# A helical minibinder on a gerbil spermine-binding protein-like target

The binder covers a stretch of β-strands and adjoining loops on the prostatic spermine-binding protein-like protein of Meriones unguiculatus. This surface mixes threonines and hydrophobic side chains with several charged groups. All structures and binding effects here are computational predictions, and none comes from experiment.

Target sequence: MFRLEAMLSLLVLALLGTPTFSAENYYGKKVGTHFCTTAPEGKAFKGIRVYFKGRAIAGIQMKFGDDWGQIYGYQTRDTQEEELAEGESITTVFGTFNIYFNQLGFTTDRPRNILLGTYPNIQEFLEDADKPNHDFRGLCGFYVVGGFRSLSIRWGTVNGTCSN

Starting binder, 91 residues: MTKELLEAAREFLRTGSKEAFDILIFYVSKFSRSEELIAEMSDEEWKELSRLSDAIEKLLEKRGGNNALLDRVFIKKFKRVKRKYEKLRAQ

This is the structural model for those sequences.
């Protein structure tokens, strides 16, 4: 009978902070098309584009290293973009939502803040990096034609940043 | 680094400027993530930070506007600093 011992072992490992895992927590309602962004190994997060449909976030695109990746969701004409300075890293992700996500913001390890989206909504989220040495590694989420319905923040090590 | 946090809080109260607020959020963010930095605060330094934070929250309640989300980011991060401080002092 090893279930309790295995559960306690998993809890102890989680409490000891295995460095490659982050807690998955979805904000909003998991409805529509599922996506997860991919952060290439060894490439730091360097920027984000957000595409808006009205006040709602309808699509995103992220820069890791020197390259902009694919668009998740829908590209629109109403775009806001932010890039990080060399060596700058994200420490907090925050934003607003209700049915759809409206704003996405970041604090960094510099005395500045990033806010994408002009209009707030009534629900708020704020999530710090799960460990001091973890960086922003992207998002998972769900979208419909009207916009993003759910988001989860991915944290982890860049792995290989020092080898570069 | 406690002195820098206290100075950032005082400067924001004096000026209300975006630049001072960005620096304040930067320092409170560092403390919210570091039990070591929080443990270095003396009782006197904590009392001063608490007094300044109360004054800042009153200022933020009055100003509202487009920065309301960042105001709430500060409030949440300071609450995390407070929880960690109280936990460390209860030991």

The binder's helix 5 lies across the target's Phe94 and Leu126, with basic side chains reaching the target's Glu124 and Asp128. Helix 2 covers the target from Asp109 to Asn113. Each mutant is made from the incumbent, the best design so far, and compared with it.

## Where helices 5 and 2 meet the strands

With V73T in helix 5, computed binding goes down sharply. Threonine keeps valine's contacts with the target's Phe94 and Leu126, and the binder's Lys76 even gains a salt bridge to Glu124. The two side chains have nearly the same shape, so the likely cost is placing a hydroxyl against a hydrophobic patch.

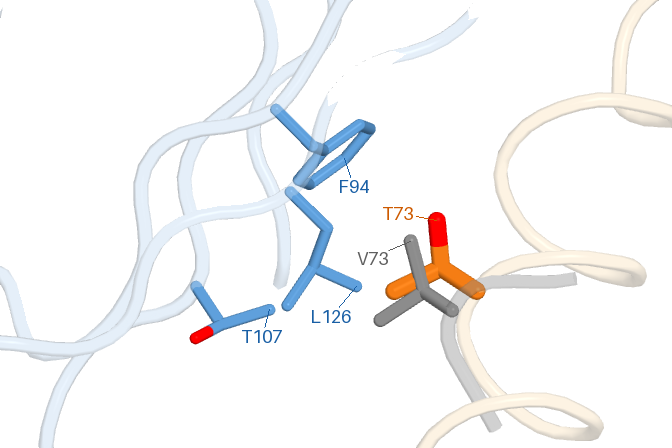
V73T beside the target's Phe94, Thr107 and Leu126, with the old side chain gray, the new one orange and target residues blue. Dashes in these pictures mark polar contacts in a single prediction; the discussion ignores those that don't recur across predictions.

N67Q, in the loop before helix 5, ranks about level with the incumbent. Neither amide holds a lasting contact with the target. Elsewhere, the binder's Ile25 settles against Asn113 and its Arg33 loses a hydrogen bond to the backbone of Pro132, with no net effect.

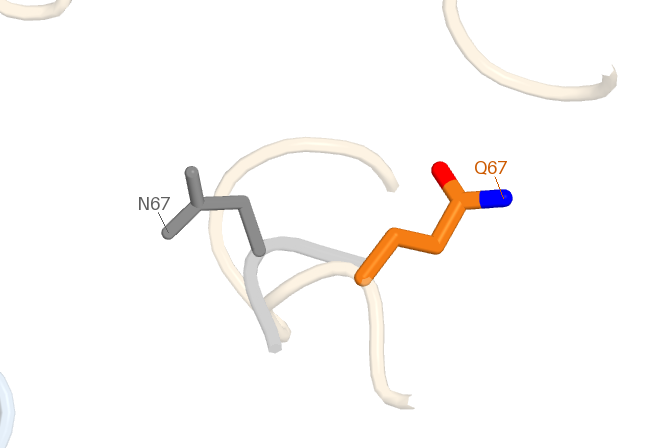
N67Q, with no target residue near enough to appear.

I25Q in helix 2 leaves computed binding essentially unchanged. Isoleucine only grazes the target's Thr107 and Asn113, whereas glutamine rests on Thr107. Among other shifts, the binder's Lys77 trades its salt bridge with Asp128 for a hydrogen bond to Thr107, so gains and losses may cancel.

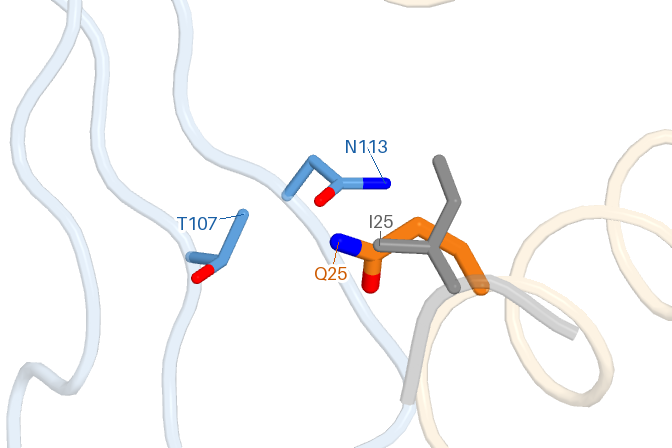
I25Q next to the target's Thr107 and Asn113.

V73W ranks far lower. Tryptophan reaches the target's Thr107 and keeps Leu126 but gives up Phe94, and the binder's Lys76 comes off Leu126. Taken with the threonine mutant, this suggests that position 73 needs to be both nonpolar and compact.

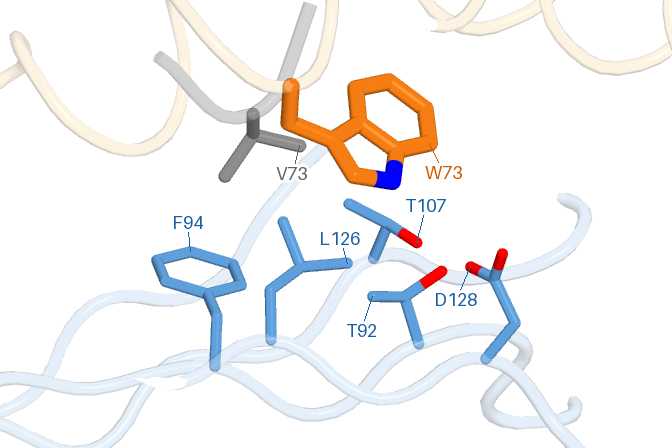
V73W among the target's Thr92, Phe94, Thr107, Leu126 and Asp128.

## The edge around the target's Thr91 and Asp128

S29T in helix 2 makes no appreciable difference to the ranking. Serine has no persistent partner on the target, and threonine merely brushes Thr91, Thr92 and Thr107. The extra methyl group apparently fits but contributes little.

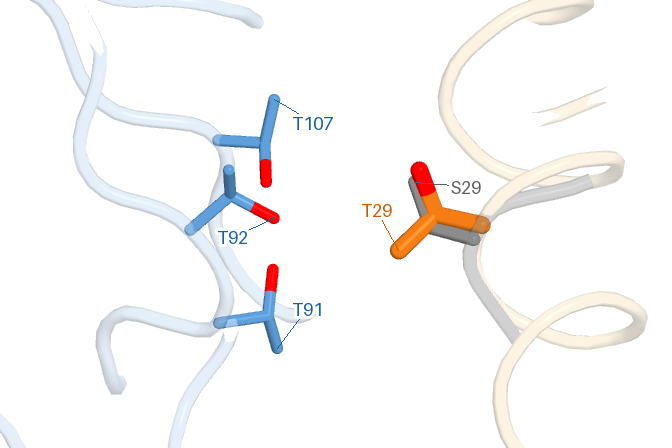
S29T facing the target's Thr91, Thr92 and Thr107.

R80F in helix 5 performs much like the incumbent in silico. Arginine's salt bridge to the target's Asp128 disappears, and phenylalanine finds nothing to replace it. That ion pair seems dispensable, perhaps because the binder's Lys77 also pairs with Asp128.

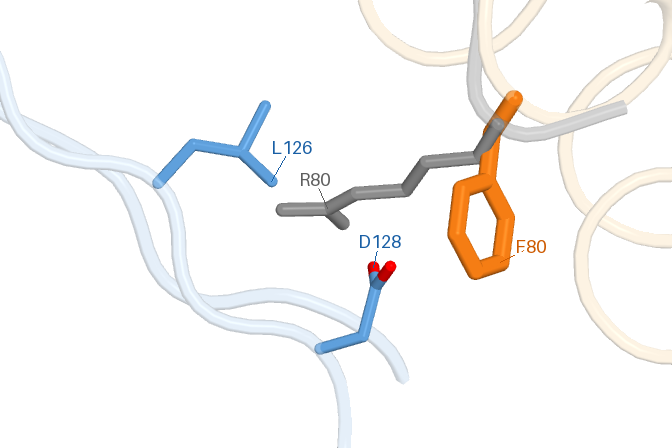
R80F near the target's Leu126 and Asp128.

S29M ranks worse. Unlike serine, methionine reaches the target, but it only skims Thr91, Thr92, Thr107 and Asp128. Contacts shift along helix 5, where the binder's Lys77 loses its hydrogen bond to Thr92 and takes over Leu126 from Lys76. A long nonpolar side chain probably crowds this polar corner.

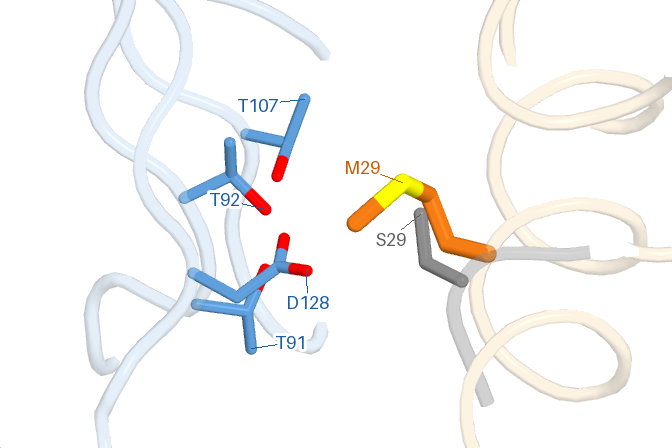
S29M with the target's Thr91, Thr92, Thr107 and Asp128.

S29D ranks better and becomes the incumbent. Aspartate makes a hydrogen bond to the target's Thr91 that serine did not, plausibly outweighing repulsion from the nearby Asp128. The bond from the binder's Arg33 to the Pro132 backbone is lost, evidently at little cost.

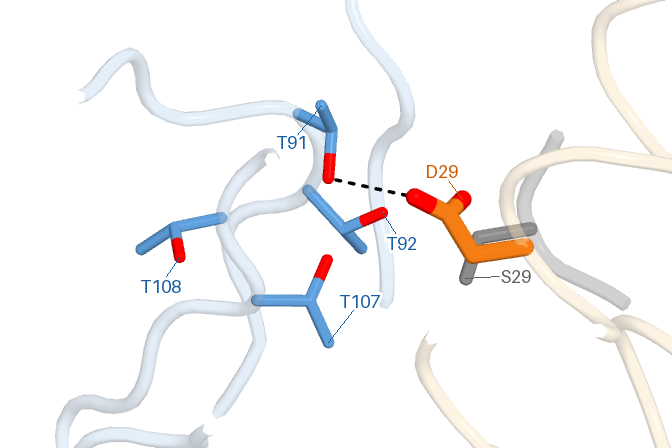
S29D alongside the target's Thr91, Thr92, Thr107 and Thr108.

D29L sends computed binding steeply down. Leucine lies against the target's Thr107 and removes the charge conflict with Asp128, but it cannot hydrogen-bond to Thr91. The binder's Lys77 also leaves Thr92 for Leu126, echoing the methionine mutant. Position 29 seems to suit a short polar group that leaves this lysine undisturbed.

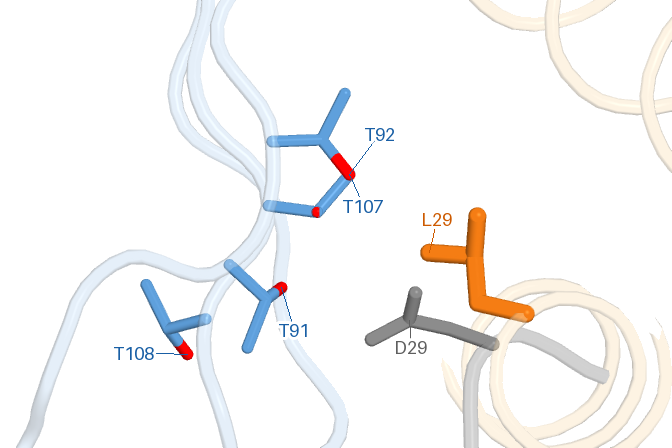
D29L alongside the target's Thr91, Thr92, Thr107 and Thr108.

R33H, one helical turn further along, underperforms in silico. In the incumbent, arginine leans on the target's Thr91, while histidine sits against Asp128 instead. Removing a positive charge near the binder's Asp29 and the target's Asp128 may be unfavorable, though the contacts alone do not settle the cause.

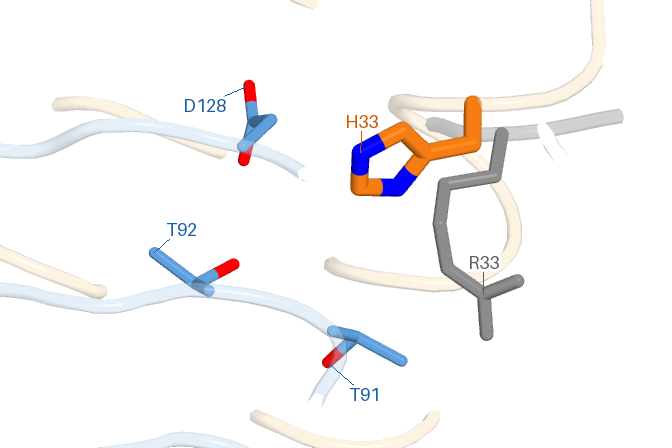
R33H near the target's Thr91, Thr92 and Asp128.

## Helix 5 and the loop leading into it

L69V ranks far higher and takes over as incumbent, carrying Asp29 with it. Valine retains leucine's contacts with the target's Phe94, Gly95, Thr96 and Glu124, and adds Leu115. Although the binder's Arg33 leaves Thr91, its loop residue Asn66 now engages the target: its backbone hydrogen-bonds to Gln103, and it also bonds to the Thr118 backbone and rests against Pro120. The shorter side chain probably lets this end of the helix sit closer, bringing the loop within reach.

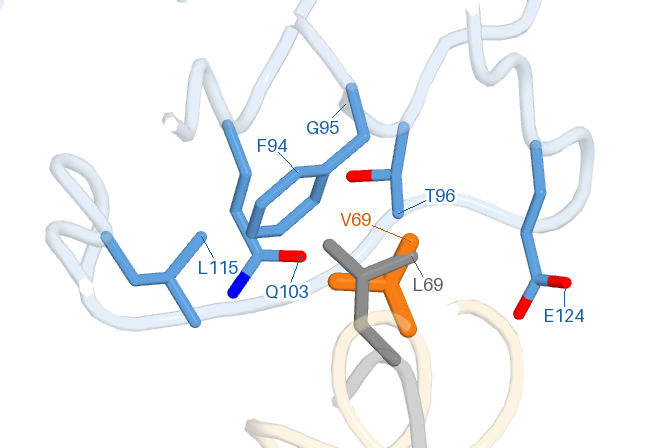
L69V amid the target's Phe94, Gly95, Thr96, Gln103, Leu115 and Glu124.

Computed binding drops heavily with K77N. Lysine lies along the target's Thr92, hydrogen-bonds to it and forms a salt bridge with Asp128, whereas the short, neutral asparagine does none of this. The binder's Asn66 also loses its new contacts at the far end of the helix, suggesting that Lys77 helps position the whole segment.

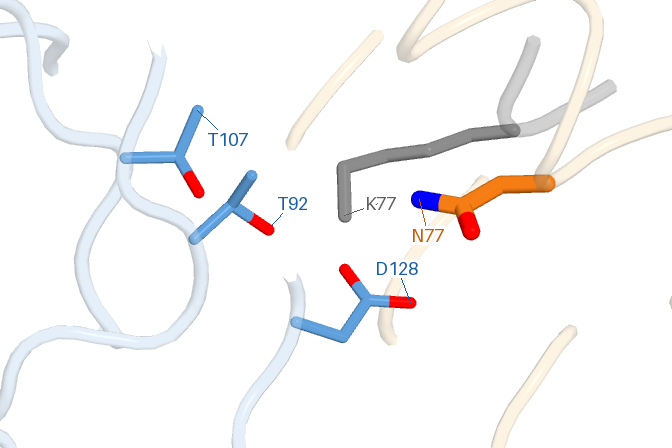
K77N opposite the target's Thr92, Thr107 and Asp128.

N67Q, made now on the Asp29 and Val69 background, ranks lower. Asparagine and glutamine both touch the target's Leu115, so the contacts offer no direct explanation. The same mutation was neutral when this residue stood clear of the target, and extra length may matter only once the loop is seated.

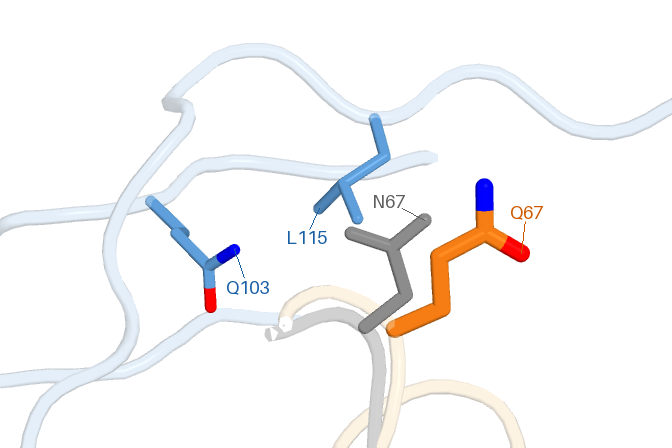
N67Q beside the target's Gln103 and Leu115.

N66Q also lowers computed binding. The backbone hydrogen bond to the target's Gln103 survives, but glutamine simply rests on Thr118, losing both the bond to its backbone and the contact with Pro120. One more methylene likely carries the amide past its partner.

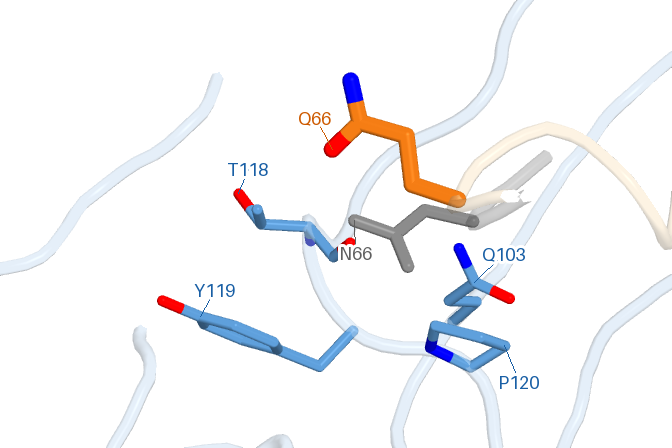
N66Q with the target's Gln103, Thr118, Tyr119 and Pro120.

## Helix 4 and the tail of helix 5

D54K in helix 4 ranks no better or worse to any clear degree. Neither aspartate nor lysine engages the target, which presumably explains why even a charge reversal is tolerated.

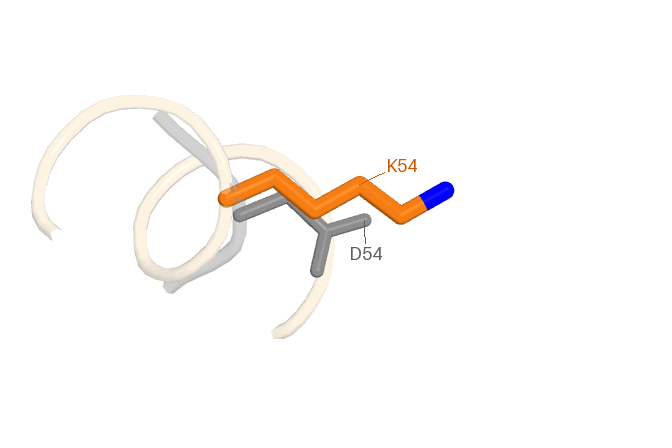
D54K, with no target residue in drawing range.

For Y85F, late in helix 5, computed binding stays about where it was. The ring makes no sustained contact with the target with or without its hydroxyl, and the incumbent stands.

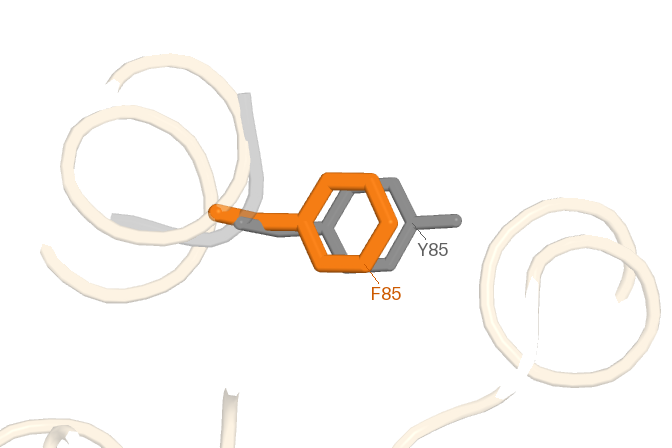
Y85F, with no target residue close enough to show.

## What this surface asks of a binder

The best design carries S29D and L69V. It ranks far better than the start, and its interface is predicted with confidence.

Final binder: MTKELLEAAREFLRTGSKEAFDILIFYVDKFSRSEELIAEMSDEEWKELSRLSDAIEKLLEKRGGNNAVLDRVFIKKFKRVKRKYEKLRAQ

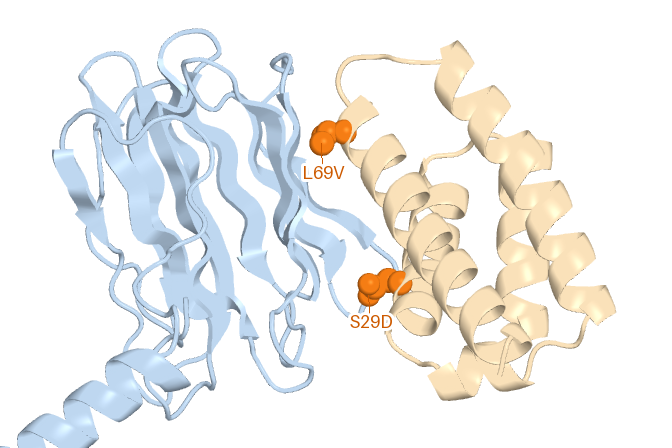
The whole final complex, with the target pale blue, the binder pale orange and side chains that differ from the start as orange spheres.

The predictions favor compact hydrophobic side chains over the target's Phe94, Leu115 and Leu126, with valine at binder positions 69 and 73. Leucine does much less well at 69, as do threonine and tryptophan at 73.

Around that core, they favor polar groups of the proper length: the binder's Lys77 for the target's Thr92 and Asp128, Asp29 for Thr91, and Asn66 for Gln103, Thr118 and Pro120. Asparagine is preferred at 67 and arginine over histidine at 33, for less certain reasons. The binder's Asp22, Phe26, Leu70, Arg72 and Lys76 also form part of the modelled interface, but were never mutated. Positions 25, 54, 80 and 85 tolerate the substitutions tried.

For predicted binding, the changes to avoid are polarity or bulk at 73, large nonpolar side chains at 29, a short neutral replacement for Lys77, and longer amides in the seated loop.